# Fitting a minibinder to an AraC effector-binding domain

How do you cover a greasy patch of protein while satisfying the polar groups in and around it? That is the problem posed by this site on an AraC effector-binding domain-containing protein from Actinomycetes. Aromatic rings, prolines and methionines sit beside acids, histidines and exposed backbone, all of which a binder has to accommodate.

The target sequence: MEPTIVQRPEQPYLGRRESITMTEFARVADHLPTMFAGLASRGVPVAGAPFFRYREIEMAAEMVVEAGIPVAGPVEVDGPGFAGTLPAGRYVTVAHVGHPDELMAVTARLLDWAQDRGLTWDMTPTPTGEVWGCRLEMLMTNPAEQPDMHQWETVLLFKLAD

The starting design, a helical minibinder of 94 residues: MSRKELLIGIERVIAQISAWSAGYKLLEMSDEDIRELFEKYEKSLVDYIRELFEKEGIDDEEELEEAIEEAKEMIEERAEKMIEISRELKEEYQ

Predicted structure:
Amino acid sequence: MEPTIVQRPEQPYLGRRESITMTEFARVADHLPTMFAGLASRGVPVAGAPFFRYREIEMAAEMVVEAGIPVAGPVEVDGPGFAGTLPAGRYVTVAHVGHPDELMAVTARLLDWAQDRGLTWDMTPTPTGEVWGCRLEMLMTNPAEQPDMHQWETVLLFKLAD
Amino acid sequence: MSRKELLIGIERVIAQISAWSAGYKLLEMSDEDIRELFEKYEKSLVDYIRELFEKEGIDDEEELEEAIEEAKEMIEERAEKMIEISRELKEEYQ
């Protein structure tokens, strides 16, 4: 699929944050079942798919990553999570249907697509990496409902500078 | 394709499985339900590894068997972790 640019409103979410490497995504993702159960027990509906939000990406492939659940409005944080907000603004987005190990290539193509068009990311370089305003992987497919990994949909959303 | 790149891909699969093990579903699943579900994930991952080796033109059977065995071990470990999480959630919310 080819990337597009969309305007998004502000989006509240419940989040947990970890510092991880490329082989440690489960450490941040493993918080999500508890977070879902907590929202369900309080009758708080979710407003979309769970996601990873990349706050910082370093050259050694170390990252600060959040696992998040979108919610309709402000929620009380009852436990070790935090209440966050995905910023409003313009995002480059692409949907990928296929195995998650293909996502690095999909991401590279999205970054190239934006560079070819002279677009500027909401991102601040550092001596060792990058700090991103909002860089998302939305995990659209529930594996329990679709075990075939070729059918998994992931939506990338990378915020542009204002 | 390097062994490290394969392990990263498997970890991304495991992370999505973890992300969607929604608390309300886990509260309703027995240990055996979870194991049966993870057997389906294992089959899908093994099928994917075979397809990837074929697509890349890698015909080393020993390397294929090692990759499959490692993936199975990782999925089995995640199944047991998810059972642990399920039990903790049931104690907290039921």
């Amino acid at each position: 699929m080819e990337p597009t640019i969309v305007q998004r409103p502000e989006q509240p979410y419940l989040g947990r944050r970890e510092s991880i490497t490329m082989t440690e995504f489960a450490r941040v993702a493993d918080h999500l079942p508890t977070m879902f159960a907590g929202l369900a027990s309080r009758g708080v509906p979710v407003a979309g798919a769970p996601f990873f939000r990349y706050r910082e990406i370093e050259m050694a492939a170390e990252m600060v990553v959040e696992a998040g659940i979108p919610v309709a409005g402000p929620v009380e944080v009852d436990g070790p999570g935090f209440a966050g907000t995905l910023p409003a603004g313009r995002y480059v987005t692409v949907a990928h249907v296929g195995h998650p190990d293909e996502l690095m290539a999909v991401t590279a193509r999205l970054l190239d697509w934006a560079q070819d068009r002279g677009l500027t990311w909401d991102m601040t370089p550092t001596p060792t990496g990058e700090v991103w305003g909002c860089r998302l992987e939305m995990l659209m497919t529930n594996p329990a409902e679709q075990p075939d990994m070729h059918q998994w949909e992931t939506v990338l959303l990378f915020k542009l500078a204002d | 394709m390097s062994r490290k790149e394969l392990l990263i891909g498997i970890e991304r699969v495991i992370a999505q499985i973890s992300a969607w093990s929604a608390g309300y579903k886990l509260l309703e699943m027995s240990d055996e339900d979870i194991r049966e579900l993870f057997e389906k994930y294992e089959k899908s991952l093994v099928d994917y590894i075979r397809e990837l080796f074929e697509k890349e033109g890698i015909d080393d059977e020993e390397e294929l068997e090692e990759a499959i065995e490692e993936a199975k071990e990782m999925i089995e470990e995640r199944a047991e972790k998810m059972i642990e999480i399920s039990r903790e959630l049931k104690e907290e919310y039921q």

All structures and binding outcomes here are computed, and none is measured. Each step edits the reference, meaning the best design so far, and is compared with it.

## 1. Q16F

Binder Q16, in helix 1, lies against target L139, P143 and W152 and hydrogen-bonds to the backbone of T141. What's the predicted binding outcome of Q16F?

No meaningful shift, so the reference stands. The ring contacts target P100, L139, W152 and T154, but the hydrogen bond goes, and binder E11 and I17 lose contacts. In this design, gains and losses may cancel.

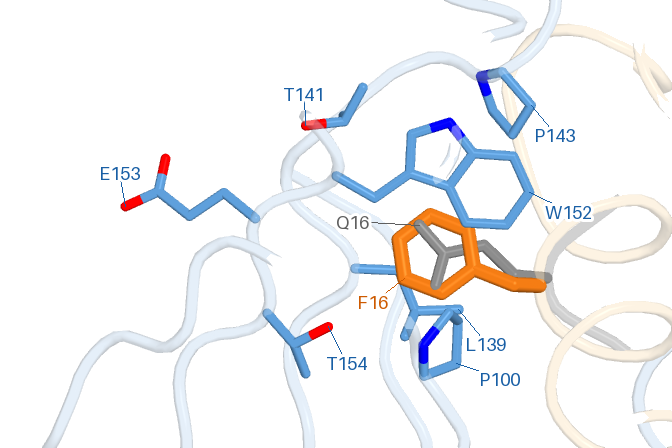
Q16F, with the old side chain gray, the new one orange, and target residues including L139, T141 and W152 blue. Throughout, dashed lines are the polar contacts of just the one model drawn; some don't hold up in repeat predictions, and the text doesn't count them.

## 2. K40L

In helix 3, binder K40 rests on target P147. Would the K40L variant outcompete the reference?

Plausibly not; they are modelled as evenly matched, and K40 stays. Leucine touches the same proline, probably supplying much the same nonpolar surface as lysine's carbon chain.

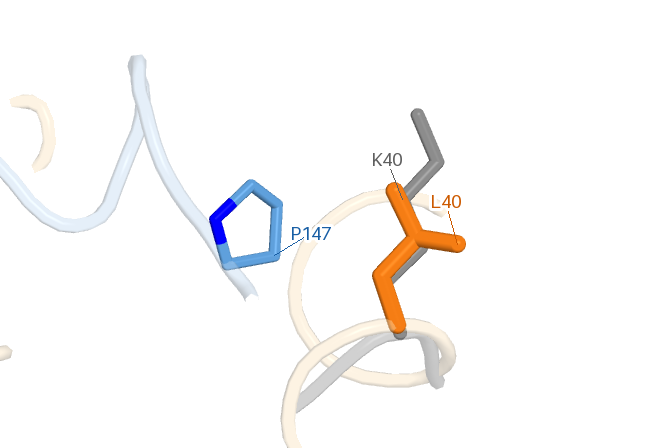
K40L beside target P147.

## 3. S18Y

Binder S18, in helix 1, sits against target A29 and D30 and hydrogen-bonds to the latter. Is S18Y something I'd regret ordering?

Not really; predicted binding is about the same, though the edit isn't kept. Tyrosine retains both neighbors without the hydrogen bond, and its larger surface may make up the difference.

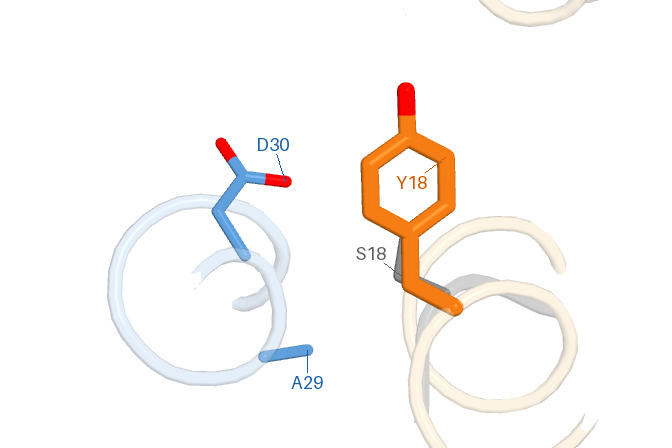
S18Y with target A29 and D30.

## 4. E51N

From helix 3, binder E51 hydrogen-bonds to target H150. Does E51N improve recognition of the target?

No; computed recognition is unaffected, and E51 remains. The shorter asparagine makes no lasting target contact, which suggests that the original bond contributes little.

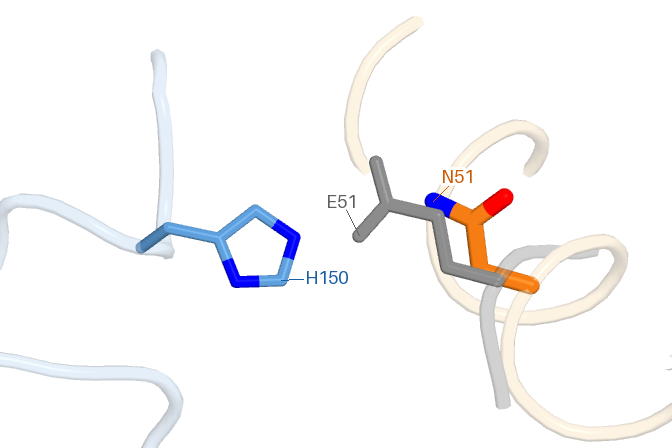
E51N near target H150.

## 5. Y48H

Binder Y48, also in helix 3, lies against target H99 and D101, with a hydrogen bond to D101. What does Y48H do to binding?

It brings a predicted improvement and becomes the reference. Histidine preserves those contacts and also meets target H150, hydrogen-bonding to it in this model. A compact ring with nitrogens that can donate or accept hydrogen bonds may suit this polar corner better.

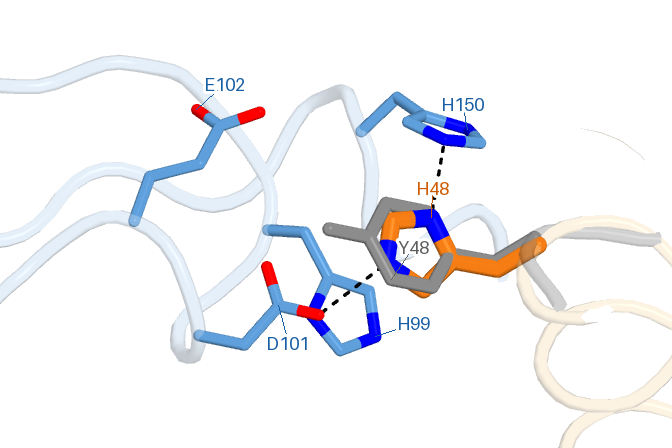
Y48H among target H99, D101, E102 and H150.

## 6. S21N

Binder S21, in the loop after helix 1, touches target A144. Would S21N beat the new reference?

Plausibly not; the prediction is a tie, so serine stays. Asparagine only grazes target P33 and A144, and its amide apparently finds no partner there.

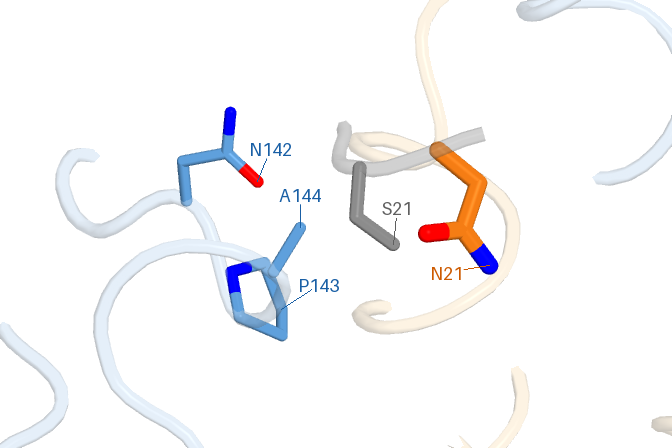
S21N alongside target N142, P143 and A144.

## 7. G23W

Binder G23, in helix 2, has no side chain and just brushes target F36. Would I regret ordering G23W?

Not really; expected binding is unchanged, and the reference keeps glycine. Tryptophan spreads across target F36, V46, P50 and I69. That looks like a good hydrophobic match, and the contacts don't explain the lack of benefit.

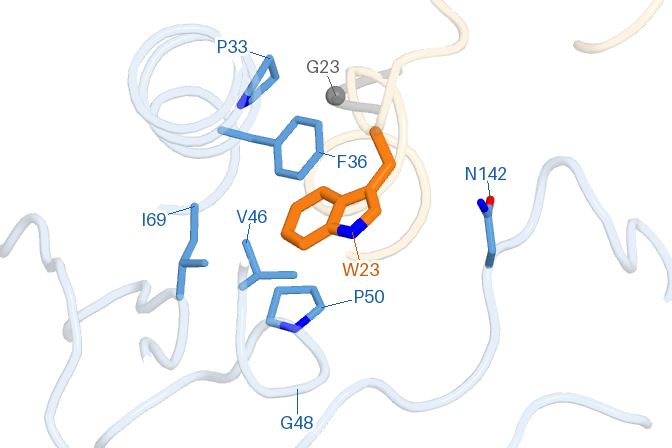
G23W with target residues including F36, V46, P50 and I69.

## 8. E51L

Back in helix 3, binder E51 still has its hydrogen bond to target H150. Does E51L confer better recognition?

No; modelled recognition holds level, and the edit is set aside. Leucine makes only glancing contact with that histidine. As with asparagine, the bond seems dispensable, perhaps because water can replace it.

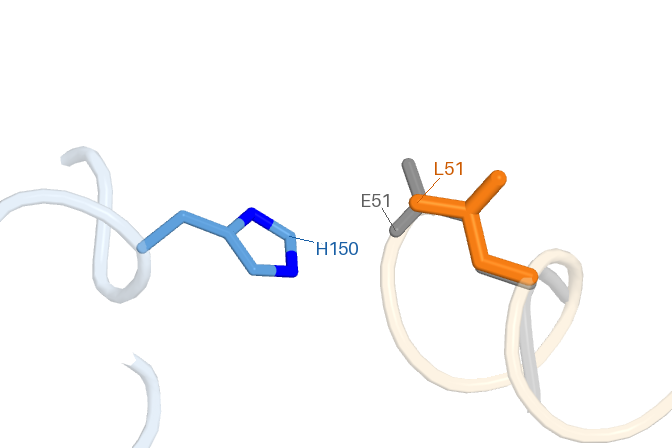
E51L near target H150.

## 9. I14A+I17F+K25F

In binder helix 1, I14 skims target A26 and I17 rests on target P143. Binder K25, in helix 2, has no stable target contact. What's the outcome of I14A+I17F+K25F?

No meaningful shift in predicted binding, so none is kept. Binder F17 reaches target P143, M149 and W152, while the other new residues stay out of contact. Elsewhere, binder R12 gains a hydrogen bond and S44 loses one. Individual effects could be small or offsetting.

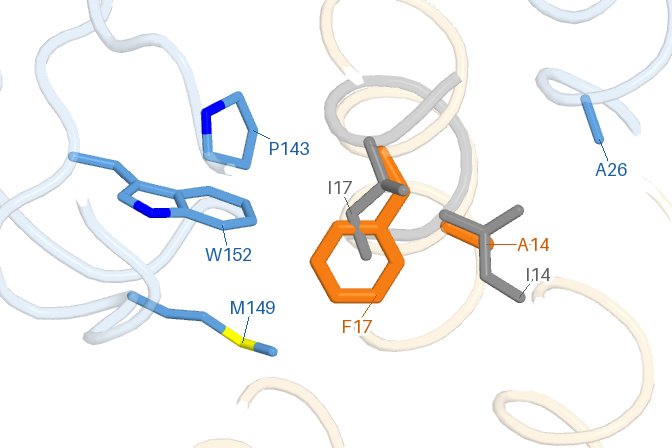
I17F and I14A with target A26, P143, M149 and W152.

## 10. W20F

Binder W20 ends helix 1, nestled among target A49, P50, L139 and T141 through P143, with hydrogen bonds to the L139 and T141 backbone. Would W20F outcompete the reference?

Plausibly not; their computed binding is similar, and W20 stays. Phenylalanine lacks the ring NH and loses those bonds, yet still covers target P50 and T141 through P143. The remaining aromatic packing may be enough in this setting.

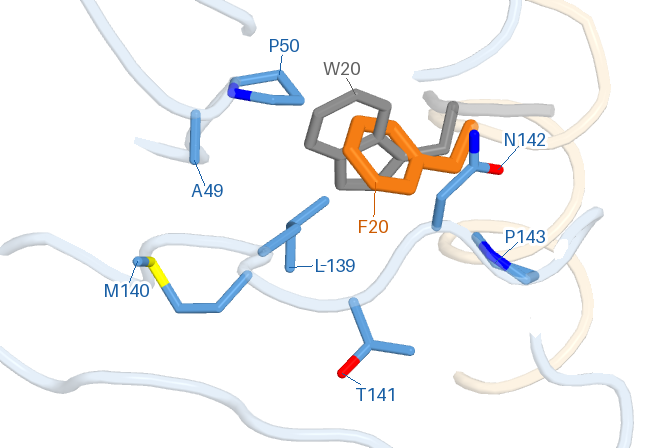
W20F with target A49, P50 and L139 through P143.

## 11. I8F

Early in helix 1, binder I8 leans on target M22. Is I8F an order I'd regret?

Not really; predicted binding hardly moves, and neither does the reference. The ring adds target F25 and M104 to its neighbors, but this wider contact brings no evident reward.

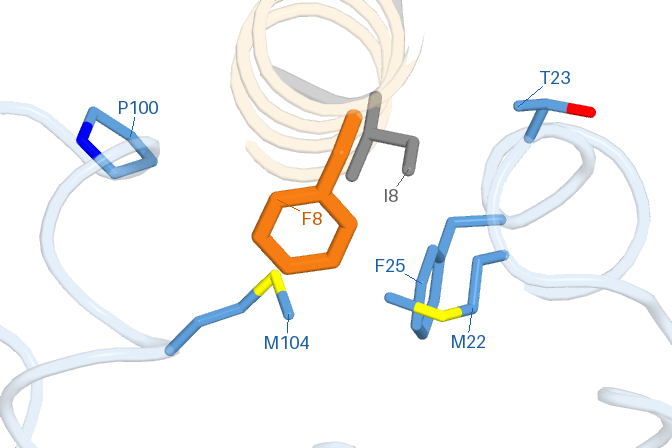
I8F with target residues including M22, F25 and M104.

## 12. Q16F

Binder Q16 still touches target L139, P143 and W152 and bonds to the T141 backbone, in a reference that now carries Y48H. Does Q16F improve recognition here?

Yes, predicted recognition improves, and the edit is carried forward. The ring gives up the hydrogen bond and settles against target L139, T141, P143 and W152, a largely nonpolar group. Unlike in step 1, it keeps target P143, and binder E11 loses nothing. That fit may account for the difference, though the contacts don't show how H48 would bring it about.

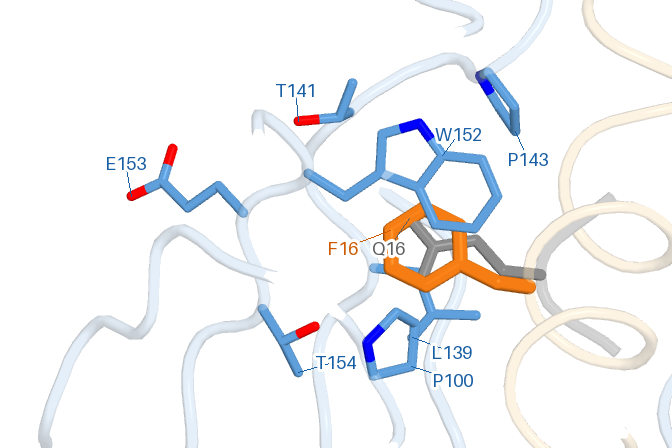
Q16F with target residues including L139, T141, P143 and W152.

## 13. S21F+E76R+R78Q

In the current reference, neither binder S21 in the loop nor E76 in helix 4 consistently touches the target. Binder R78, also in helix 4, forms a salt bridge with target D30. What comes of S21F+E76R+R78Q?

An improvement in modelled binding, and all three join the reference. Binder F21 brushes target P33, and binder R76 stays clear. Target D30 now takes a hydrogen bond from binder Q78 and a salt bridge from binder K81. This arrangement may serve the acid better, but no single edit can be credited.

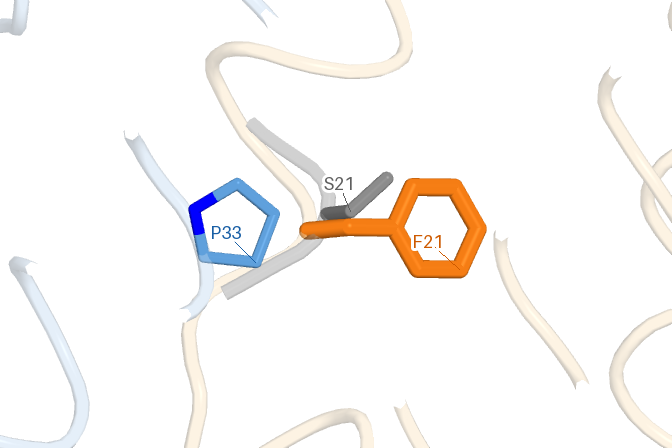
S21F beside target P33.

## 14. R12F+W20F+H48Y

Binder R12, in helix 1, lies on target F25 and forms a salt bridge with E137. Binder W20 bonds to the target backbone at L139 and T141, and binder H48 meets target H99, D101 and H150. Would R12F+W20F+H48Y outcompete the reference?

No, it is predicted to lose by a wide margin and is discarded. Binder F12 touches target M22, F25 and P100, but the salt bridge is gone. Binder F20 loses the backbone bonds, Y48 loses target H150, and binder E11 sheds contacts too.

Leaving target E137 without its charged partner is a plausible cost, although R12F is never tried alone. H48Y also undoes an earlier gain, and W20F, tolerated by itself, may matter more in combination.

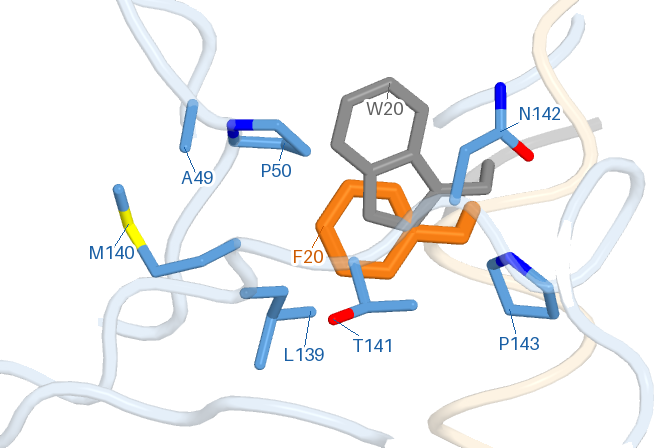
W20F with target A49, P50 and L139 through P143.

## 15. S18L+F21L+L89I

Binder S18 hydrogen-bonds to target D30, binder F21 grazes target P33, and binder L89, in helix 4, rests on target T34 and A37. Would I regret ordering S18L+F21L+L89I?

Probably; predicted binding gets worse, so the reference stands. Binder L18 contacts target A26, A29 and D30, binder L21 meets target A144, and binder I89 sits on target P33 and A37.

Target D30 loses its hydrogen bonds to binder S18 and Q78, which may leave it poorly satisfied beside leucine. Since S18Y gives up the serine bond without penalty, that loss alone is an unlikely explanation, and the other edits may contribute.

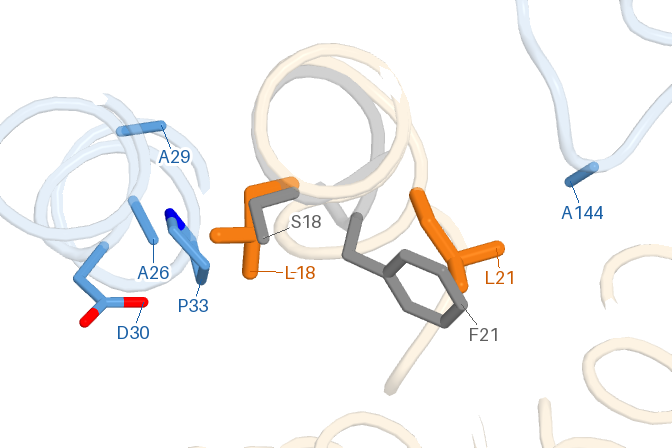
S18L and F21L with target A26, A29, D30, P33 and A144.

## 16. L26M

Binder L26, in helix 2, lightly touches target P33. Does L26M confer improved recognition?

No; predicted recognition is unaffected, and leucine stays. Methionine skims target P33 and A37, probably too lightly to help, while binder W20 loses some packing.

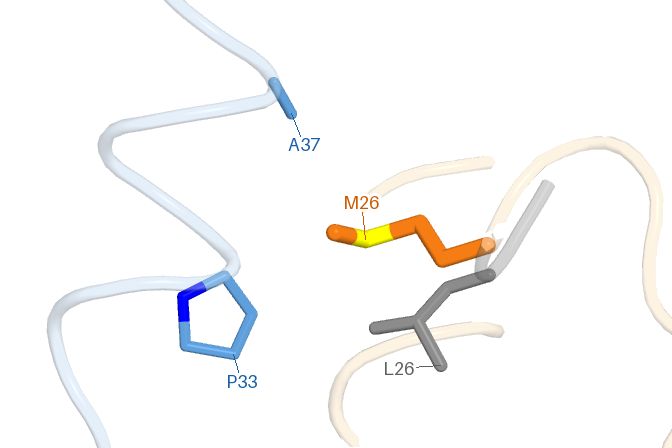
L26M near target P33 and A37.

## What this target wants

The best design comes from step 13 and carries Q16F+S21F+Y48H+E76R+R78Q. Its predicted binding is far better than the starting design's, and its interface is modelled with confidence.

Its sequence: MSRKELLIGIERVIAFISAWFAGYKLLEMSDEDIRELFEKYEKSLVDHIRELFEKEGIDDEEELEEAIEEAKEMIREQAEKMIEISRELKEEYQ

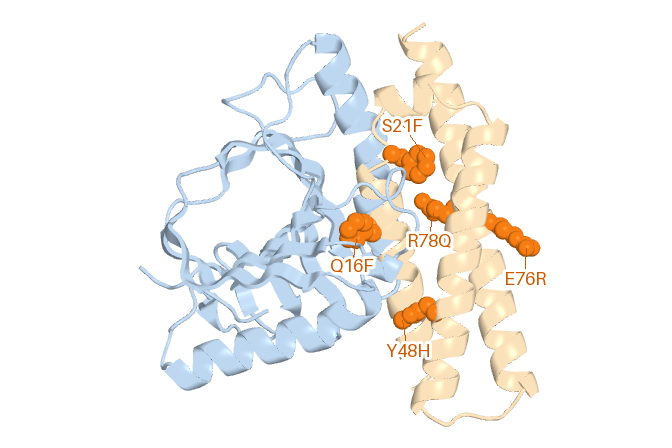
The final complex, with the target pale blue, the binder pale orange and side chains that differ from the start as orange spheres.

Binder helix 1 carries the center of the modelled interface. The predictions favor phenylalanine at binder position 16, against target L139, P143 and W152, at least alongside H48. Binder V13, A15 and I17 add nonpolar packing, and position 20 accepts either tryptophan or, as a lone edit, phenylalanine. The best design also retains polar partners here: binder E11 for the target backbone at F25 and A26, and binder R12 for target E137.

Around that center, the predictions favor histidine at binder position 48, facing target H99, D101 and H150. They also favor a design that surrounds target D30 with hydrogen-bond donors and a positive charge, supplied by binder S18, Q78 and K81.

The combinations to avoid are those that strip polar partners from target E137 or D30 and put hydrophobic groups beside them, though that lesson is inferred from grouped edits. Extra bulk at binder positions 8 and 23 earns no predicted gain, and positions 26, 40 and 51 are indifferent to the replacements tried. Overall, the predictions favor a well-seated aromatic center with the nearby acids kept paired.